The target is a DUF4251 domain-containing protein from Mucilaginibacter.

Target sequence: MKILKTTLLALTIALAGTSVSQAQSRKDKVAAKEAAMQKILESKNFTFTAQTANPMRGGNVNLTAEYDVRITGDSVISYLPYYGRAYVAPMNPTQNDMQFTSTKFTYASTAKKGGYEIVIKPTDTKDVRQMILNVSNNGYGTLSVTNLNRDPISFYGFIEENKKPKQ

Starting minibinder: DAEELAKQLEAKKFESPDDAHKFYQQFMREWREEQAKEGGHHHHHHHEEEEEESELAQTFLYYLDEQGDEQQ

Computed backbone of the complex, before any changes:
């Protein structure tokens, strides 16, 4: 049955060609996302938006307000909540040392499997000593914050490139 | 550890990122409790613990990316 064999061969070739093309297309999309994220992180012009707070104690808190950390060139602008144990009571009950603007910090980015790790160490903040941001190529993120006088806290959320609204 | 987290994430096959995130949070809570027992009165912020915590986060985020990419 030459017609049946020819049809089966053509179907097999089409299936193999489709599989190779689909695998190559997905690889290209992943590489493009990785390159786009690298460019965003190298620009130091992006925002981490927190969706969940993960304190050391007391369970996780879903966040409904806009809490974020904005990186704008030479500035880290943090507007984050704090949940946890403080070692030193603040003078002002409304004071939140997780809310600050830093202009003196180090920024180190390291490529990891499927994403990037960014270590930010400000030197001009009252309590925050280190922020470690892990970012996936699709923009999922976790932010771990280490404090001098409070338990550490982490956040889950996402990364987006900053828009240029001042134009 | 990161290998155990990856194994459990794959086995559970969560339907949404929110469900995977809740599982990750529980895993991290148990991990932190275990670190506190093993560390005794050592510094709360040991360098090895920071590296492992970061690796766990990377494992979780990688899982989320793989799920999102597969849905295309």
């Amino acid at each position: 049955m030459k017609i049946l064999k020819t049809t089966l061969l053509a179907l097999t070739i089409a299936l193999a060609g489709t599989s190779v093309s689909q695998a190559q297309s997905r690889k290209d999309k992943v590489a493009a996302k990785e390159a786009a994220m690298q460019k965003i992180l190298e620009s130091k012009n992006f925002t981490f938006t927190a969706q969940t707070a993960n304190p050391m104690r007391g369970g996780n808190v879903n966040l409904t307000a806009e809490y974020d950390v904005r990186i704008t060139g030479d500035s880290v602008i943090s507007y984050l909540p704090y949940y946890g144990r403080a070692y030193v009571a603040p003078m002002n009950p409304t004071q939140n040392d997780m809310q600050f603007t830093s202009t003196k910090f180090t920024y180190a980015s390291t490529a990891k499997k499927g994403g990037y790790e960014i270590v930010i160490k400000p030197t001009d903040t009252k309590d925050v000593r280190q922020m470690i941001l892990n970012v996936s190529n699709n923009g999922y993120g976790t932010l771990s914050v280490t404090n001098l006088n409070r338990d550490p806290i982490s956040f889950y959320g996402f990364i987006e490139e900053n828009k240029k609204p001042k134009q | 550890d990161a290998e155990e987290l990856a194994k459990q994430l794959e086995a559970k096959k969560f339907e949404s990122p929110d469900d995977a995130h809740k599982f990750y949070q529980q895993f991290m809570r148990e991990w932190r409790e275990e670190q506190a027992k093993e560390g005794g009165h050592h510094h709360h912020h040991h360098h090895e613990e920071e590296e492992e915590e970061s690796e766990l986060a990377q494992t979780f985020l990688y899982y989320l990316d793989e799920q999102g990419d597969e849905q295309q």

All structures and rankings here are computer predictions of binding, and none has been measured.

## Round 1: positions 21 and 53

His21Arg/Glu53Val ranks far lower than the starting design, which is kept. The binder's His21, on helix 2, rests against the target's Thr52 and Tyr156, while its Glu53, on helix 3, grazes the target's Ser144. The variant cannot be placed reliably, so its contacts are unknown and neither swap can be singled out.

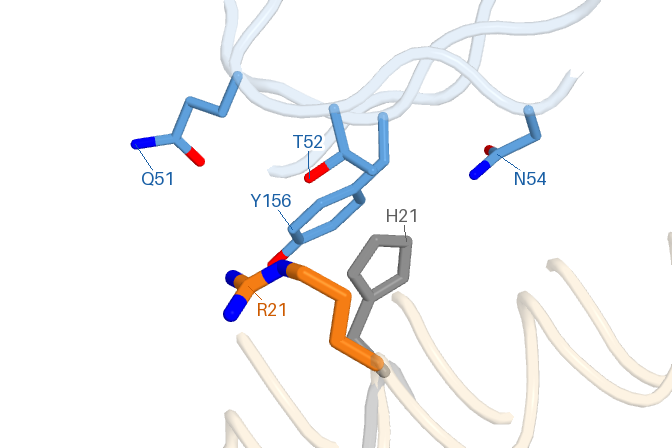
His21Arg, laid onto the earlier pose near the target's Thr52 and Tyr156, with the old side chain gray, the new one orange and target residues blue. In every panel, a dashed line is a polar contact in that particular model; the discussion ignores those that don't recur across predictions.

## Round 2: positions 21, 29 and 32

His21Leu/Arg29Gln/Arg32Tyr ranks higher and becomes the best design so far. Leu21 keeps the contact with the target's Tyr156, and the binder's Gln25 gains a hydrogen bond to the target's Thr52. Position 29 still only skims a target loop. Where Arg32 made glancing contact, Tyr32 lies against the target's Met56 and hydrogen-bonds to its Ser154. Tyrosine suits such a mixed surface, offering both a ring and a hydroxyl, though the three swaps share the credit.

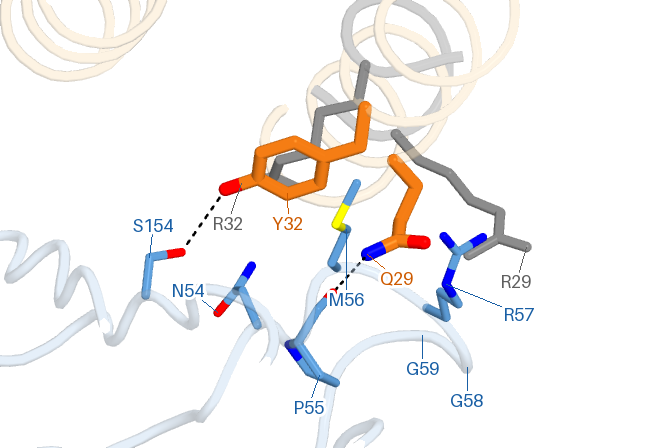
Arg32Tyr and Arg29Gln beside the target's Asn54 to Gly59 and Ser154.

## Round 3: positions 58 and 61

With Gln58Gly/Leu61Ile, the design ranks far lower and has no dependable pose. Both swaps are on helix 3. Gln58 had touched the target's Lys112 and hydrogen-bonded to its Asn134, and Leu61 had nestled among the target's Asn134, Val135, Tyr140, Gly141 and Thr142. Glycine removes a side chain and tends to loosen helices, while isoleucine branches closer to the backbone than leucine. Either could upset the fit.

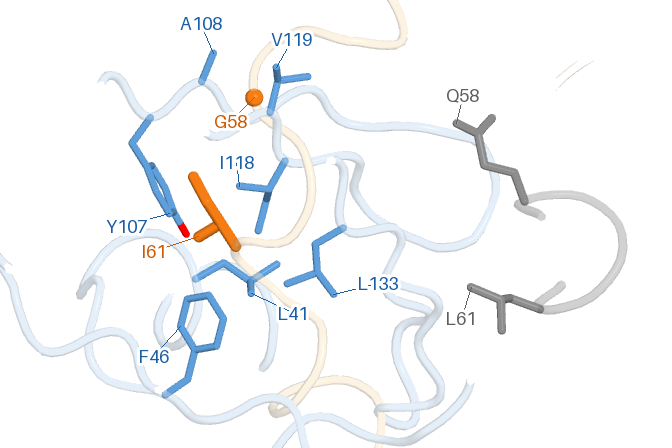
Leu61Ile and Gln58Gly laid onto the earlier pose, with target residues including Phe46, Tyr107, Ile118 and Leu133.

## Round 4: positions 53 and 61

Glu53Asp/Leu61Phe also ranks far lower, again without a trustworthy pose. The binder's Glu53 only brushes the target's Ser144 and Ser154, whereas its Leu61 is closely surrounded. A rigid phenyl ring may be too bulky for that site, although aspartate, a poor helix former, could contribute.

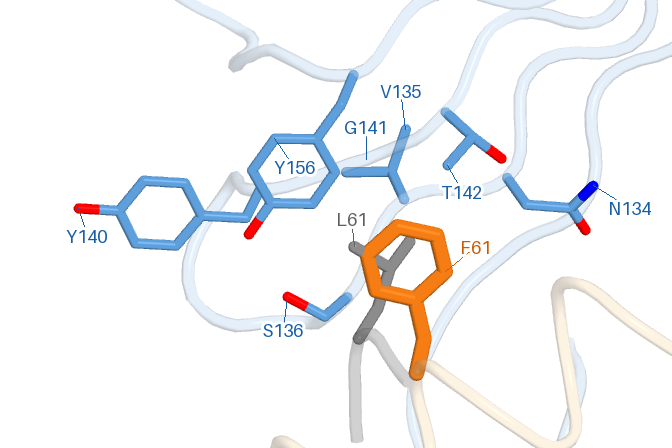
Leu61Phe among the target's Asn134, Val135, Tyr140, Gly141 and Thr142.

## Round 5: positions 36, 68 and 70

Ala36Glu/Gly68Ile/Glu70Ala ranks higher, and all three swaps are carried forward. None of the old residues had a lasting target contact. Now Glu36, on helix 2, lies against the target's Met56 and forms a salt bridge with its Arg57. Ile68, on helix 3, meets the ring of the target's Tyr140, while Ala70 makes no steady contact. The gain plausibly comes from extending the interface with a matched charge and a nonpolar contact.

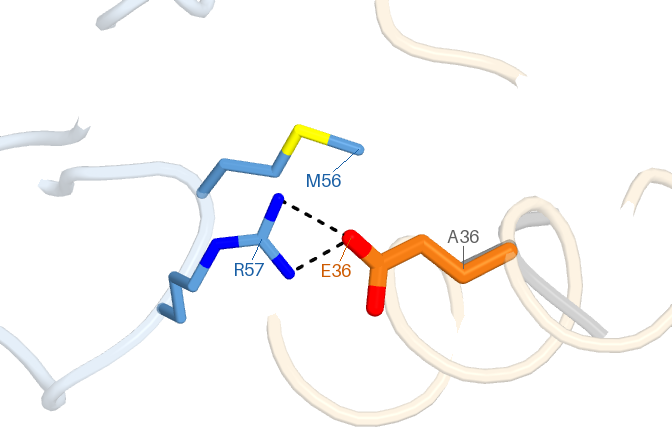
Ala36Glu next to the target's Met56 and Arg57.

## Round 6: positions 29, 61 and 64

Gln29Ile/Leu61Met/Leu64Val ranks far below the best design so far. Position 29 remains peripheral. Met61 reaches the target's Tyr156 but gives up the contacts leucine had with its Asn134 and Val135. The shorter Val64 loses the target's Tyr140 and Tyr156 altogether. The binder's Gln25 also loses its bond to the target's Thr52, and its Gln58 fits less closely. All three new side chains are hydrophobic, which suggests that shape and reach matter as well as greasiness.

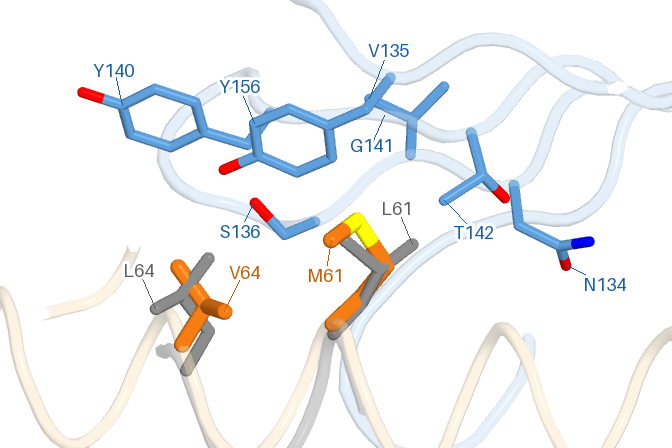
Leu61Met and Leu64Val near the target's Asn134, Val135, Tyr140 and Tyr156.

## Round 7: positions 44, 60 and 65

The swaps His44Ile/Phe60Val/Asp65Glu rank far lower and leave the pose uncertain. Each replaces a binder residue with a contact: His44, in a loop, with the target's Tyr87; Phe60 with its Tyr156; and Asp65 with its Ser136, Asn137 and Asn138. Asp65 hydrogen-bonds to both side chains and backbone there, so glutamate's extra carbon could misplace the charge. Valine may also be too short to stand in for the ring.

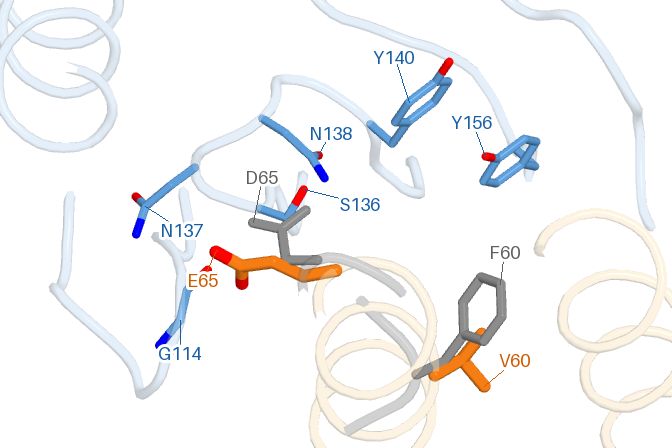
Asp65Glu and Phe60Val with the target's Ser136, Asn137, Asn138 and Tyr156.

## Round 8: positions 29, 32 and 57

Gln29Leu/Tyr32Ser/Ala57Ser ranks about the same, so the round 5 design stays. Leu29, like glutamine, only grazes the target. Ser32 trades tyrosine's contacts for a hydrogen bond to the backbone of the target's Met56. Ser57 stays against the target's Asn134 and Thr142 and adds a bond to the latter, while the binder's Glu53 gains bonds to the target's Ser144 and Ser154. These polar contacts may offset the lost ring.

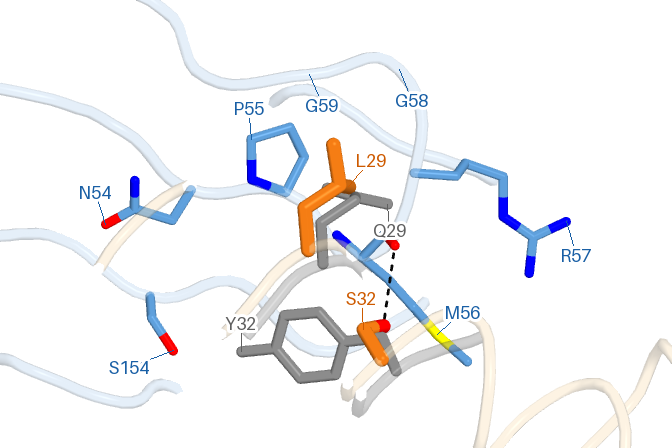
Gln29Leu and Tyr32Ser beside the target's Pro55, Met56, Gly59 and Ser154.

## Round 9: positions 32, 50 and 72

Tyr32Gln/Glu50Asp/Gln72Lys ranks lower and is set aside. Gln32 still touches the target's Met56 but lacks the bond to its Ser154. Asp50 retains a hydrogen bond to the target's Gln130 and adds contact with its Ile132. Lys72, at the binder's end, brings a positive charge close to the target's Lys33, which probably repels it. The binder's Gln58 and Leu64 lose some contacts too, so the cost may be spread out.

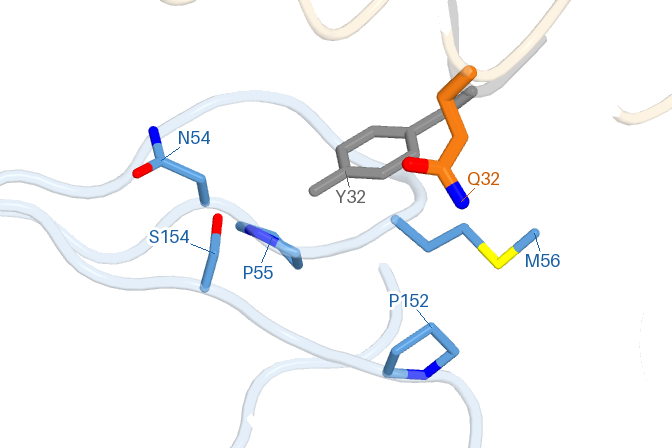
Tyr32Gln near the target's Met56 and Ser154.

## Round 10: positions 20 and 50

Ala20Met/Glu50Val ranks higher, making it the best design so far. Position 20, on helix 2, has no steady target contact either way. On helix 3, Val50 gives up glutamate's hydrogen bond to the target's Gln130 and only brushes that residue and the target's Ile132 and Thr146. The contacts do not explain the gain, but the lost bond appears dispensable.

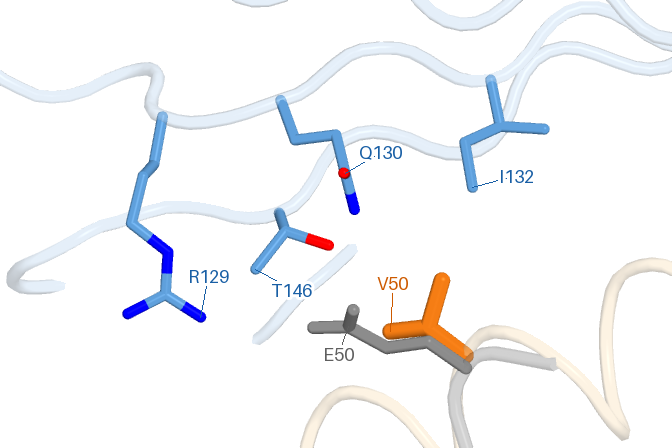
Glu50Val with the target's Gln130, Ile132 and Thr146.

## Round 11: positions 31 and 53

For Trp31Phe/Glu53Met, the design ranks lower, and the round 10 sequence is kept. Neither ring at binder position 31 holds a target contact, and Met53 skims the target's Ser144 and Ser154 just as glutamate did. The interface offers no clear reason for the drop. The smaller ring might support the binder's own fold less well.

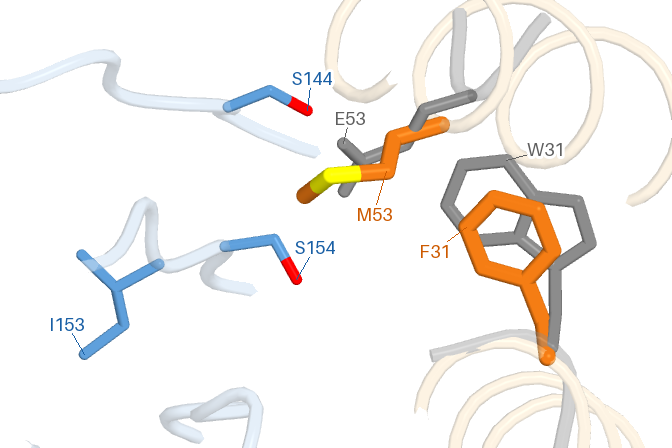
Glu53Met and Trp31Phe, with the target's Ser144, Ile153 and Ser154.

## Round 12: positions 18, 53 and 55

Asp18Glu/Glu53Met/Glu55Lys ranks far lower. Binder positions 18 and 55 have no steady target contact before or after, and position 53 loses its light touch. Yet the pose shifts, breaking the hydrogen bonds from the binder's Gln25 and Tyr32 to the target's Asn60 and Ser154, respectively. Swaps away from the interface may act indirectly, perhaps here through the charge reversal at 55.

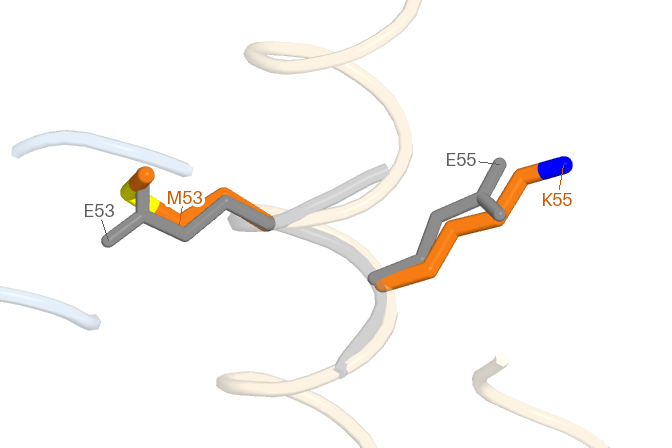
Glu53Met and Glu55Lys, with the old binder laid onto the new pose and no target residue near enough to draw.

## Round 13: positions 21, 29 and 32

Leu21Trp/Gln29Arg/Tyr32Arg ranks level with the best design so far and is not adopted. Trp21 reaches the target's Tyr140 as well as its Tyr156, while Arg29 stays marginal. Arg32 matches tyrosine's contacts and adds a bond to the backbone of the target's Asn54. The binder's Tyr24 and Gln25 now meet the target's Tyr156, but its Phe60 loses that contact, and Gln25 no longer bonds to the target's Thr52. Gains and losses seem to cancel.

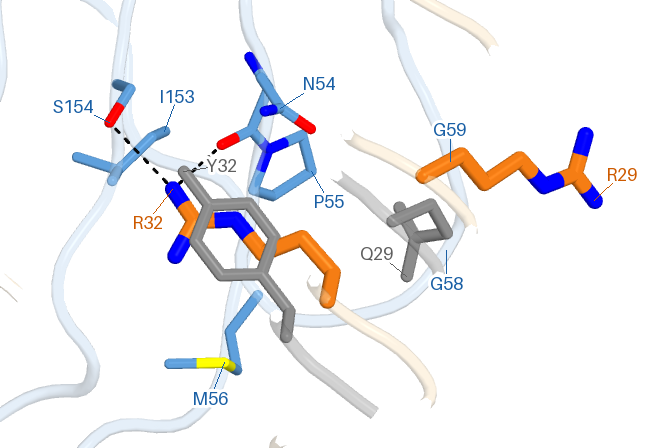
Tyr32Arg and Gln29Arg near the target's Asn54, Met56, Gly59 and Ser154.

## Round 14: positions 21, 61 and 70

Leu21Glu/Leu61Ile/Ala70Gly ranks far lower. Glu21 still meets the target's Tyr156, but puts a charge where a nonpolar group sat. Ile61 keeps the target's Asn134 and Val135 and picks up its Ser136, while losing its Tyr140, Gly141 and Thr142. Gly70 drops a faint contact with the target's Arg26. Isoleucine seems to fill only one side of leucine's site, which would fit round 3, though neither round tests it alone.

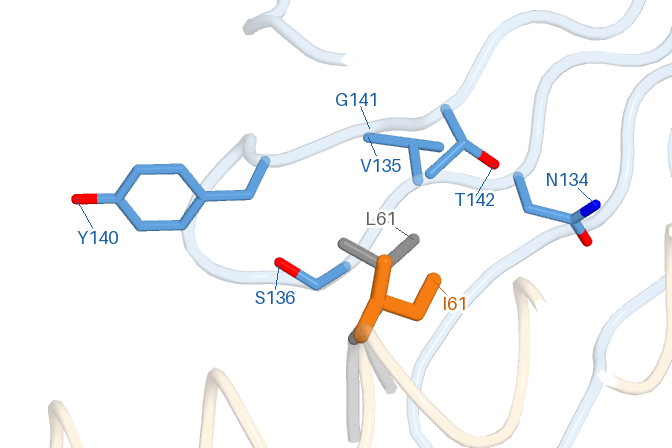
Leu61Ile among the target's Asn134, Val135, Ser136, Tyr140, Gly141 and Thr142.

## Round 15: positions 47 and 53

His47Glu/Glu53Met leaves the ranking essentially unchanged, and the round 10 design stays. Binder position 47 makes no steady contact in either form, and Met53 again brushes the target's Ser144 and Ser154. The binder's Gln29 takes over from its Gln25 in bonding to the target's Asn60. Since Met53 is tolerated here, the drops in rounds 11 and 12 more likely involve the accompanying swaps.

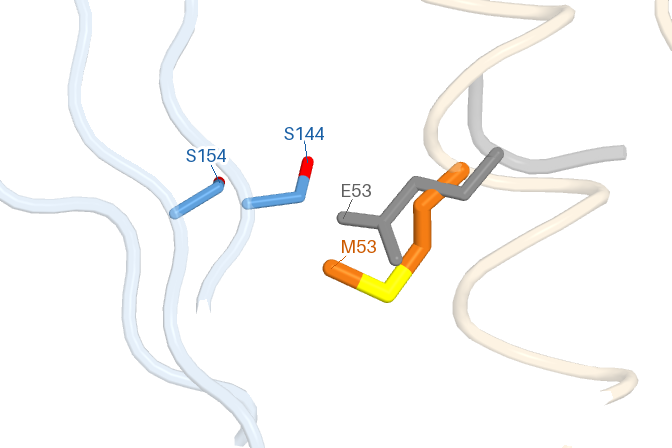
Glu53Met beside the target's Ser144 and Ser154.

## Round 16: positions 46, 50 and 58

His46Tyr/Val50Ile/Gln58Asp ranks lower and is not kept. Tyr46 gains a contact with the target's Thr146, and Ile50 sits more firmly against its Ile132. Asp58 stays by the target's Lys112 and bonds to the backbone of its Gly114, but loses glutamine's hydrogen bonds to the target's Glu117 and Asn134. Aspartate is shorter, cannot donate those bonds and shares Glu117's charge, so it is the likeliest cause.

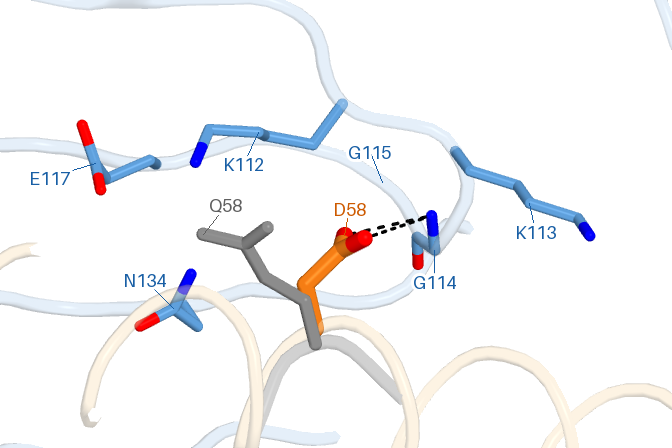
Gln58Asp with the target's Lys112, Gly114, Glu117 and Asn134.

## What the predictions favor

The best overall is the round 10 design, which ranks far higher than the start and has a confidently modelled interface. It carries Ala20Met/His21Leu/Arg29Gln/Arg32Tyr/Ala36Glu/Glu50Val/Gly68Ile/Glu70Ala.

Final sequence: DAEELAKQLEAKKFESPDDMLKFYQQFMQEWYEEQEKEGGHHHHHHHEEVEEESELAQTFLYYLDEQIDAQQ

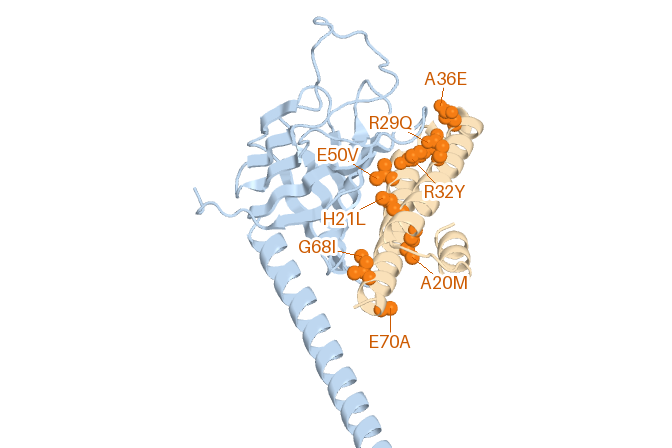
The final complex, with the target pale blue, the binder pale orange and side chains that differ from the start as orange spheres.

The predictions favor an intact nonpolar face on helix 3. Binder Leu61 is central, and every variant replacing it ranks far lower, though always alongside other swaps. The binder's Phe60, Leu64 and Ile68, with Leu21 from helix 2, cover the target's Tyr140 and Tyr156. These positions appear to need hydrophobic side chains with enough reach, while position 57 is small in every design tried.

Around that face, the predictions favor polar groups of matching length and charge. The binder's Ser54 and Gln58 bond to the target's Glu117 and Asn134, Asp65 holds the target loop from Ser136 to Asn138, and Gln25 bonds to the target's Thr52 and Asn60. The binder's acidic Glu36 and Asp69 pair with the target's Arg57 and Lys33, respectively. Binder position 32 can take tyrosine, serine or arginine in suitable company, and position 29 is also permissive.

The changes to avoid, as far as combined swaps reveal them, are reshaping binder Leu61, shortening positions 58, 60 or 64, lengthening Asp65, putting a charge at 21, and placing a positive group near the target's Lys33.